# Redesigning an antibody against CutA, one substitution at a time

An arginine on a loop of the divalent-cation tolerance protein CutA sat in the midst of this antibody's binding site, within reach of both VH and VL. Around it lay a tryptophan, tyrosines, several acidic side chains and the end of a helix.

The target, CutA: MATGGSRKYLLFFVTGPEDHMRELARKLVEEKLAACVNLINGIKSTYWWEGKVSEDTESLLIIKTESSKAQELISFVRSNHPYRVPEVIGLEINTGNPEYLNWILESLNIK

The starting antibody Fv: VH: EVQLVESGGGLVQPGGSLRLSCAASGFDIYDVFMDWVRQAPGKGLEWVADVYALVGQIIYNQRFKGRFTLSVDRSKNTLYLQMNSLRAEDTAVYYCARVGPKMRAYDYWGQGTLVTVSS VL: DIQMTQSPSSLSASVGDRVTITCKASQDIKFHVAWYQQKPGKAPKLLIYSADKLQTGVPSRFSGSGSGTDFTLTISSLQPEDFATYYCQQGYSDPWTFGQGTKVEIK

Co-folded model of the target and the binder:
């Protein structure tokens, strides 16, 4: 029997200025787009800018959600992010504590 | 030091063509969004076109689609605006502007080049 | 297109005055507003981005506020070099659009 295992639990990474990331984290949970958002301040971002390797300090969001929320989450982050091309990237959670994963669904109002 | 220098403006008759240039220094024009923004005499600012050359993305204001073509020459670090079928209402100062890193705004502007379209 | 409407169209003020300029968006644009200063014959200069962030090198007498549809640029104590035209700009969606401008003149 082939079952459509379409449900996937996702981690998203978003980076940006601390004040914006703190507000975005709160909004994501309020909008039921994320079950939980971890905020990590003081990350060092290293990248090419103006012909040289640049470094600045940002914050990181680690976002736990479910695949049915992914497109709306990406759109919400893009519209609520100060950067023109914000980092919003997702990974599948291949395994985890089943009770925690179920809590993600409950938190998002997914039956 | 970041600098943007526009050139190529001038007087042209309706239906004519001009190519504007924006020479950039202090950064690689490929690594940022670069825009053309114009200002008719005594009027406000109007976005014309945007390029992110690193990924080959060009977006035009629909009002100018088909008449204006944006291009980039990386070896000269120069942005171009080819304007065809010019009309009197295209009379404006044309600025090139850089979208600043980590913002949705223009952090550097050239001094502009005047295009006058009249019979 | 998102329309940005500035008020007032012009104002006269004295050095030292507190000046307030407003900008209203035709739809919710979150915090995606920038403010520019333009003097005659010169290019615009960025003052404020993301509604309330001061650009590097801009005097602290300039500040921005607002979210959603209503935004304000404030000059806390007007200086002689502040006589210019001010524009708001939305960066929420393409095409980016500008307000019609507010001219600030000396009394």
């Amino acid at each position: 029997m082939a079952t459509g295992g379409s449900r996937k639990y996702l981690l998203f990474f978003v980076t940006g200025p601390e004040d914006h990331m703190r507000e975005l984290a709160r909004k994501l949970v309020e909008e039921k787009l994320a079950a939980c958002v971890n905020l990590i301040n003081g990350i060092k971002s290293t990248y090419w800018w103006e012909g040289k390797v640049s470094e600045d300090t940002e914050s990181l969001l680690i976002i736990k959600t479910e695949s049915s929320k992914a497109q709306e989450l990406i759109s919400f982050v893009r519209s609520n992010h100060p950067y023109r091309v914000p980092e919003v990237i997702g990974l599948e959670i291949n395994t985890g504590n089943p009770e925690y994963l179920n809590w993600i669904l409950e938190s998002l109002n997914i039956k | 030091e970041v600098q943007l220098v526009e050139s190529g403006g001038g007087l042209v008759q309706p239906g004519g063509s001009l190519r504007l240039s924006c020479a950039a220094s202090g950064f690689d024009i490929y690594d940022v969004f670069m825009d053309w923004v114009r200002q008719a005499p005594g009027k406000g600012l109007e976005w014309v076109a945007d390029v992110y050359a690193l990924v080959g993305q060009i977006i035009y204001n629909q009002r100018f689609k088909g008449r204006f073509t944006l291009s980039v020459d990386r070896s000269k670090n120069t942005l171009y605006l080819q304007m065809n079928s010019l009309r009197a209402e295209d009379t404006a100062v044309y600025y090139c502007a850089r979208v600043g890193p980590k913002m949705r705004a223009y952090d550097y502007w050239g001094q502009g080049t005047l295009v006058t379209v009249s019979s | 297109d998102i329309q940005m409407t500035q008020s007032p169209s012009s104002l006269s003020a004295s050095v030292g005055d507190r000046v307030t300029i407003t900008c209203k968006a035709s739809q919710d644009i979150k915090f995606h507003v920038a403010w520019y200063q333009q003097k005659p014959g010169k290019a615009p200069k960025l003052l404020i981005y993301s509604a309330d962030k001061l650009q590097t090198g801009v005097p602290s007498r300039f500040s921005g506020s607002g979210s959603g549809t209503d935004f304000t640029l404030t000059i806390s104590s007007l200086q002689p070099e502040d006589f210019a035209t001010y524009y708001c700009q939305q960066g929420y969606s393409d095409p980016w659009t500008f307000g019609q401008g507010t001219k600030v003149e000396i009394k």

Every structure and every effect on binding described here was computed, and none was measured. Residues are numbered sequentially along each chain, not by an antibody scheme. Those labelled VH or VL belong to the antibody, and unlabelled ones belong to CutA.

In the starting model, that arginine, Arg84, formed a salt bridge with VH Asp50 and lay against VH Phe33 and VL Trp96. CDR-H3 stretched from Trp49 and Glu50 to the backbone around His81, while the VL loops covered Asp19, His20 and the segment from Ser79 to Pro82.

## VL Phe31→Met

The predicted effect of VL Phe31→Met on binding was unfavorable. In CDR-L1, the phenylalanine had rested against His20, Asn80, His81 and Pro82. Methionine kept only Asn80, and across the interface VH Arg98 lost touch with Trp49. A broad, flat ring probably covered this patch better than a slim, flexible chain could.

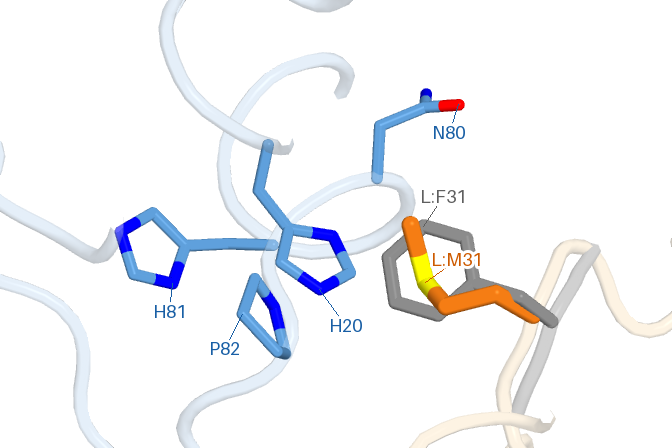
VL Phe31→Met beside His20, Asn80, His81 and Pro82, with the old side chain in gray, the new one in orange and target residues in blue. These views use one predicted model apiece and draw its polar contacts as dashes; the discussion ignores those that don't recur across predictions.

## VL Ser50→Gln

With VL Ser50→Gln, the antibody was expected to hold CutA more weakly. This CDR-L2 serine only grazed His20 and Pro82, whereas glutamine settled against Pro82. The contacts do not explain the loss, though a larger polar group may have been costly to tuck in without a hydrogen-bond partner.

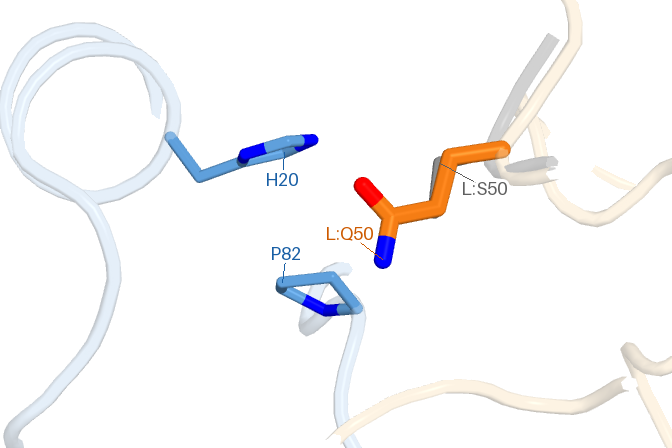
VL Ser50→Gln with His20 and Pro82.

## VH Arg104→Asp

Next came VH Arg104→Asp, and modelled binding worsened sharply. From CDR-H3, the arginine had hydrogen-bonded to the backbone of Arg78, His81 and Tyr83 while lying alongside Arg84. With aspartate, the model could not place the antibody reliably, so there were no new contacts to read. Backbone carbonyl oxygens at a helix end welcome positively charged donors, and a short, negative side chain was probably a poor match for them.

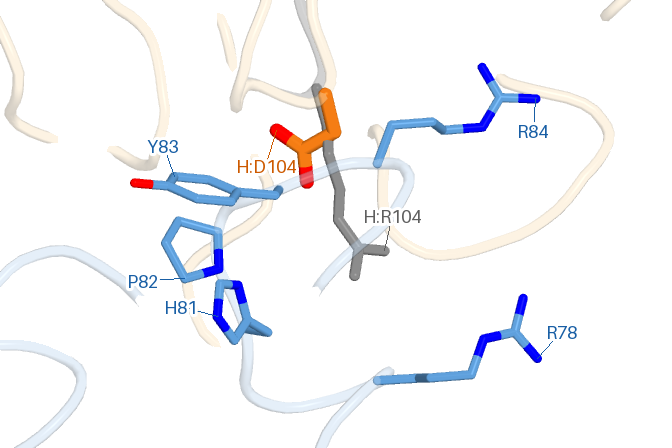
VH Arg104→Asp with Arg78, His81, Pro82, Tyr83 and Arg84.

## VH Asp31→Glu

When VH Asp31→Glu went into the antibody, predicted affinity rose. The aspartate in CDR-H1 had just brushed Trp49, and the glutamate, with the same charge and a slightly longer reach, made no lasting contact with CutA. Nothing in these contacts accounts for the gain. The substitution was carried forward in the best design so far.

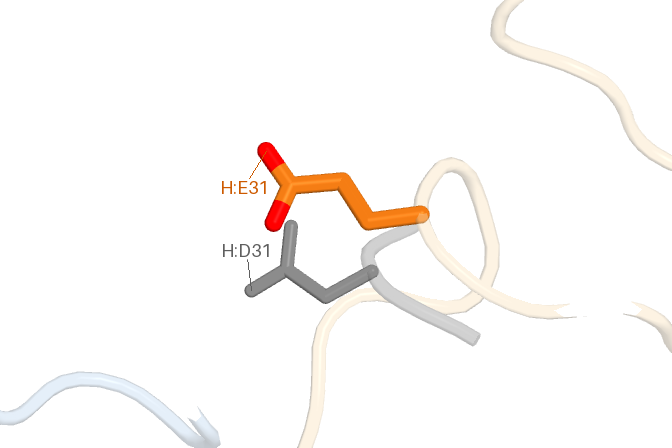
VH Asp31→Glu, with no target residue near enough to be drawn.

## VH Arg104→Val

For VH Arg104→Val, the computed effect on binding was strongly unfavorable. Valine still touched Arg84, but its side chain could not replace the hydrogen bonds to the backbone of Arg78, His81 and Tyr83. A salt bridge between VL Asp94 and Arg84, present in the best design so far, also disappeared. Avoiding a negative charge was evidently not enough: the site seemed to call for length and a donor.

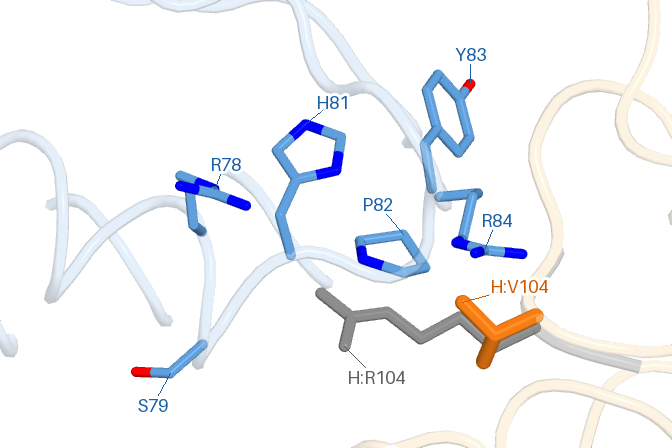
VH Arg104→Val with Arg78, Ser79, His81, Pro82, Tyr83 and Arg84.

## VH Lys102→Ala

A design carrying VH Lys102→Ala was predicted to grip the target far more weakly. This CDR-H3 lysine had formed salt bridges with Asp56 and Glu58, both on a strand, and leaned on Tyr83. Alanine retained the Tyr83 contact alone. The likely cost was leaving the neighbouring carboxylates without their positive partner.

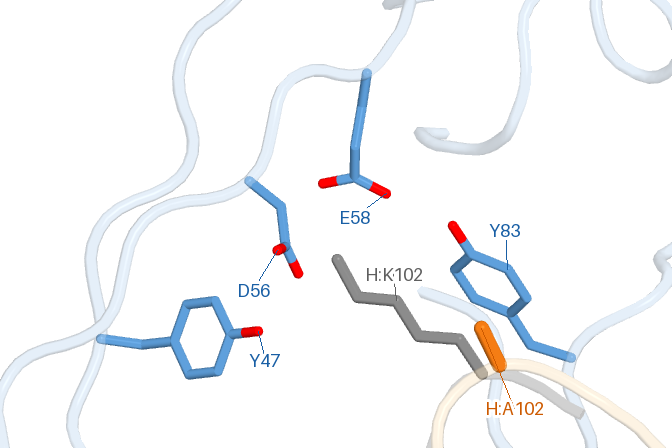
VH Lys102→Ala with Tyr47, Asp56, Glu58 and Tyr83.

## VH Arg104→Leu

The substitution here was VH Arg104→Leu, and computed binding worsened. Leucine nestled against Pro82, Tyr83 and Arg84, but the arginine's hydrogen bonds to the backbone were gone, as was the salt bridge from VL Asp94 to Arg84. The drop was smaller than with valine, which suggests that wider nonpolar contact recovered part of the loss.

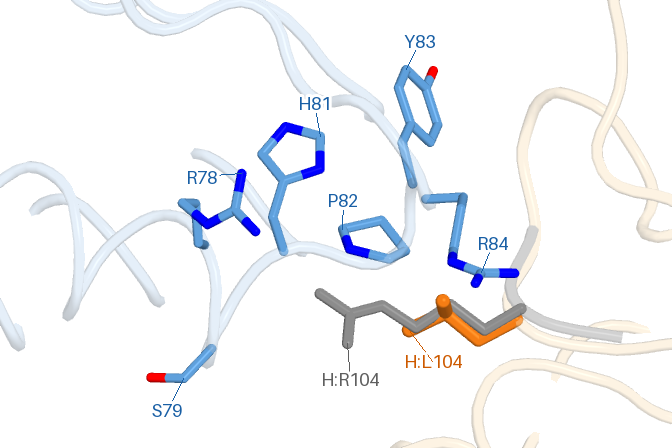
VH Arg104→Leu with Arg78, Ser79, His81, Pro82, Tyr83 and Arg84.

## VL Asp94→Thr

Putting VL Asp94→Thr into CDR-L3 left predicted affinity about where it was. Threonine gave up the salt bridge to Arg84 and found no consistent contact of its own. Elsewhere, VH Tyr52 met Val85 and VH Lys102 met Tyr47. Those gains may have offset the loss, or the bridge may have mattered little with VH Asp50 available to Arg84. The aspartate stayed.

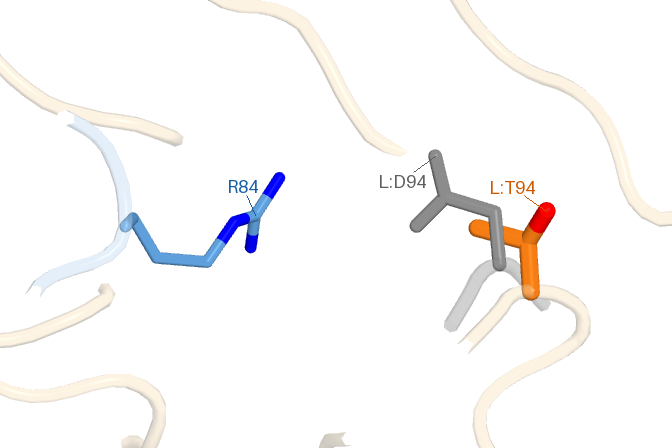
VL Asp94→Thr with Arg84.

## VL Tyr92→Asp

VL Tyr92→Asp had a favorable predicted effect on binding. In the best design so far, this CDR-L3 tyrosine only skimmed Ser79, and aspartate did the same. The difference appeared in CDR-L1, where VL Lys30 gained a hydrogen bond to Ser79. Perhaps the new carboxylate helped orient the lysine, or removing the ring gave it room. This substitution joined VH Asp31→Glu in the designs that followed.

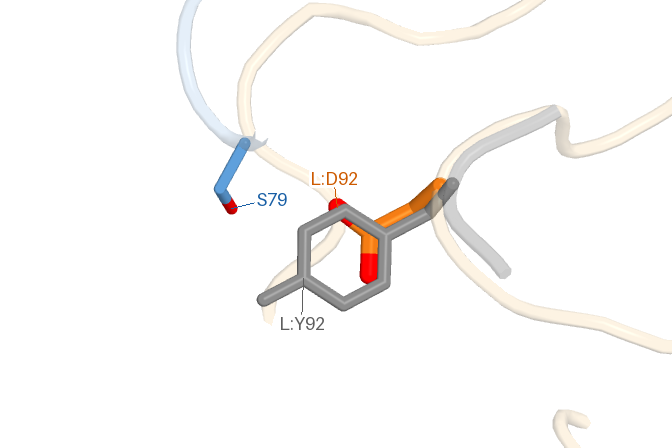
VL Tyr92→Asp with Ser79.

## VL Lys30→Thr

With VL Lys30→Thr in place, the expected hold on CutA was weaker. The lysine's hydrogen bond to Ser79 vanished, and threonine made only glancing contact with Ser79 and Asn80. Threonine can form hydrogen bonds too, but it was probably too short to do so here. The result fitted the idea that the previous gain had worked through VL Lys30.

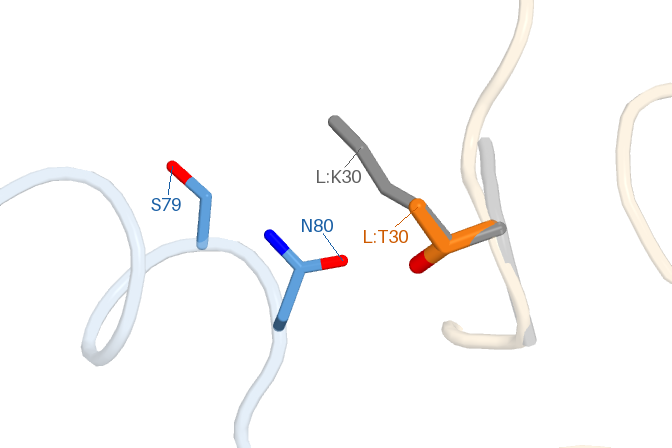
VL Lys30→Thr with Ser79 and Asn80.

## VL Gly91→Ser

In the case of VL Gly91→Ser, modelled binding held about level. Neither residue at this CDR-L3 position kept up any contact with the target. Around it, VH Lys102 picked up Tyr47 and VL Lys30 picked up Asn80, while VL Asp94 lost its salt bridge to Arg84. A small side chain seemed to be tolerated without adding anything, and the glycine was retained.

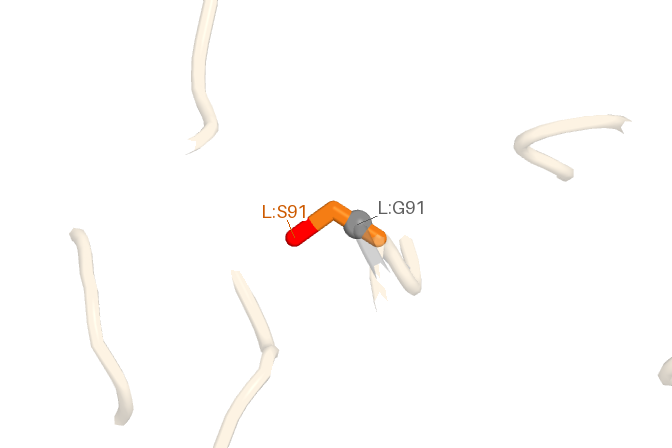
VL Gly91→Ser, with no target residue near enough to be drawn.

## VH Gly100→Pro

Once VH Gly100→Pro was introduced, computed affinity climbed. The glycine in CDR-H3 had no stable contact with CutA, but proline sat against Trp49. Its neighbour, VH Pro101, also gained main-chain hydrogen bonding with the backbone of Arg84 and Val85, and came to rest against Val85.

Glycine leaves a backbone unusually free, while proline restricts it. The substitution may therefore have both supplied a nonpolar surface for the tryptophan and steadied the loop in a shape that matched the target. It was added to the best design so far.

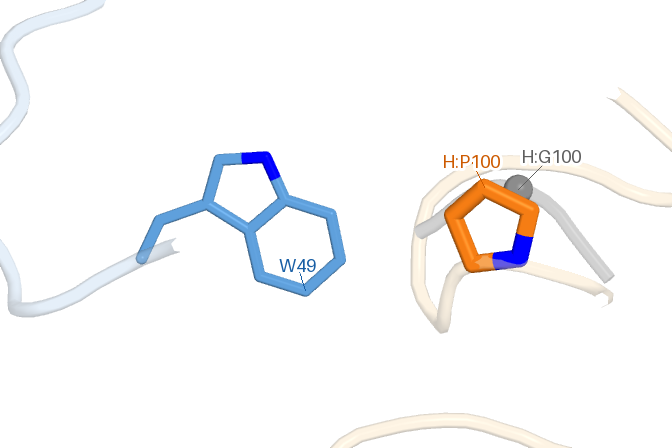
VH Gly100→Pro with Trp49.

## VL Asp92→Glu

The predicted effect of VL Asp92→Glu on binding was essentially neutral. Like aspartate, glutamate only brushed Ser79. Either acid seemed to serve here, as might be expected if the position acted through a neighbour rather than by a close fit to CutA. Aspartate remained.

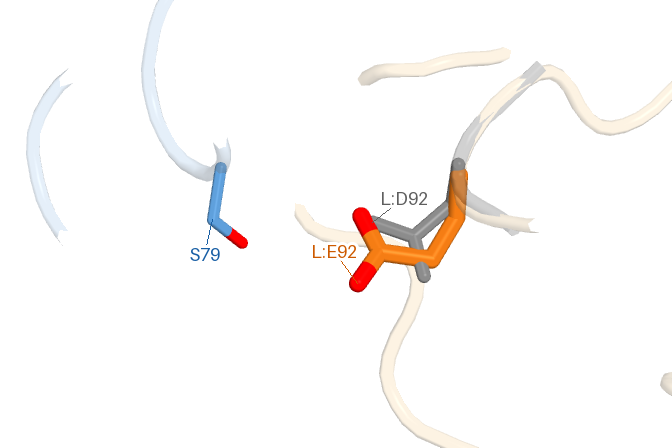
VL Asp92→Glu with Ser79.

## VH Pro101→Glu

Given VH Pro101→Glu, the antibody was predicted to hold its target about as tightly. Glutamate lost the proline's contact with Trp49 but preserved the Val85 contact and the main-chain hydrogen bonding with Arg84 and Val85. That such different side chains fared alike suggests the backbone did most of the work here. The proline was kept.

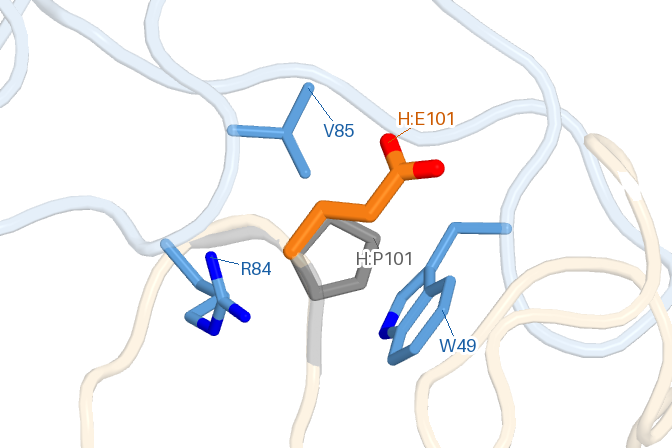
VH Pro101→Glu with Trp49, Arg84 and Val85.

## VH Lys102→Arg

For VH Lys102→Arg, computed binding changed little. By this stage the lysine was hydrogen-bonding to Tyr47, in addition to bridging Asp56 and Glu58 and touching Tyr83. Arginine reproduced all of this and lay more closely against Tyr47. Set beside the alanine result, this pointed to a need for a long, positive side chain of either kind. Lysine stayed in place.

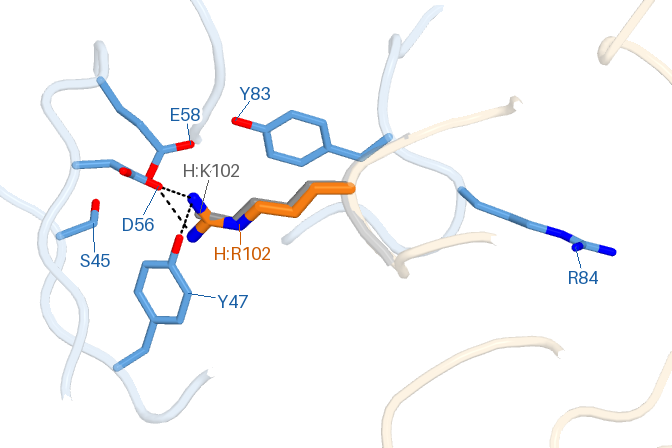
VH Lys102→Arg with Ser45, Tyr47, Asp56, Glu58, Tyr83 and Arg84.

## VH Arg104→Lys

Swapping in VH Arg104→Lys left expected affinity roughly unchanged. Lysine kept the hydrogen bonds to the backbone of Arg78 and His81 and the contacts with Pro82 and Arg84. It now rested against Tyr83 instead of hydrogen-bonding to it, and VH Val99 gained contact with Arg84. Unlike aspartate, valine and leucine, lysine offered a positively charged donor on a long chain, which probably explains why it could stand in. The arginine was retained.

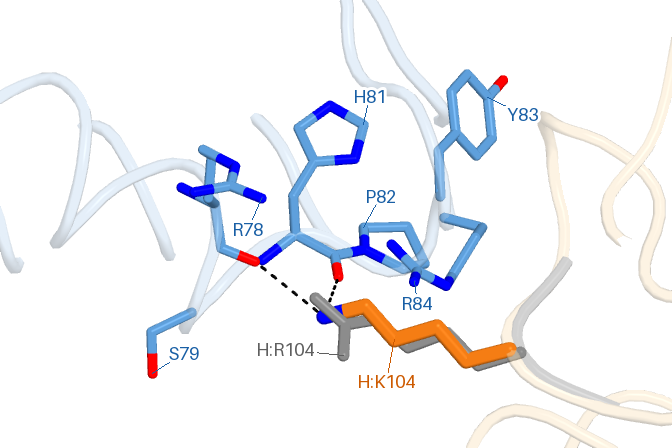
VH Arg104→Lys with Arg78, Ser79, His81, Pro82, Tyr83 and Arg84.

## The final design

The best design overall carried VH Asp31→Glu + VH Gly100→Pro + VL Tyr92→Asp. Its predicted binding was far better than that of the starting antibody, and its interface was modelled with confidence.

Its sequence: VH: EVQLVESGGGLVQPGGSLRLSCAASGFDIYEVFMDWVRQAPGKGLEWVADVYALVGQIIYNQRFKGRFTLSVDRSKNTLYLQMNSLRAEDTAVYYCARVPPKMRAYDYWGQGTLVTVSS VL: DIQMTQSPSSLSASVGDRVTITCKASQDIKFHVAWYQQKPGKAPKLLIYSADKLQTGVPSRFSGSGSGTDFTLTISSLQPEDFATYYCQQGDSDPWTFGQGTKVEIK

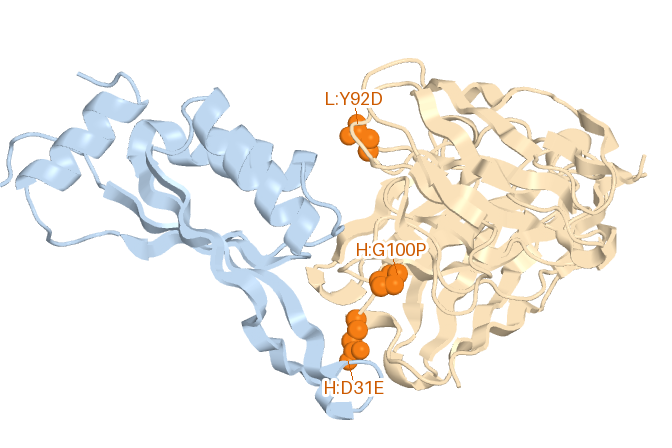
The whole final complex, with CutA in pale blue, the antibody in pale orange and the side chains that differ from the start as orange spheres.

## What CutA wants from a binder

Above all, the predictions favored long, positive side chains at two CDR-H3 positions: VH 102, facing Asp56 and Glu58, and VH 104, facing the backbone from Arg78 to Tyr83. Lysine or arginine served at either. Alanine at the first, or an acidic or nonpolar residue at the second, was best avoided.

They also favored proline at VH 100, against Trp49, with the backbone of VH 101 paired to Arg84 and Val85. Arg84 remained flanked by VH Asp50, VH Phe33 and VL Trp96, while VH Arg98 bridged to Glu50 and VL Lys53 to Asp19, though none of those antibody positions was varied. The additional bridge from VL Asp94 appeared dispensable.

In VL, the models preferred an aromatic ring at position 31 over methionine, a lysine at 30 able to reach Ser79 over threonine, an acid at 92 over tyrosine, and a small serine at 50 over glutamine. Glutamate was favored at VH 31, for reasons the contacts did not reveal.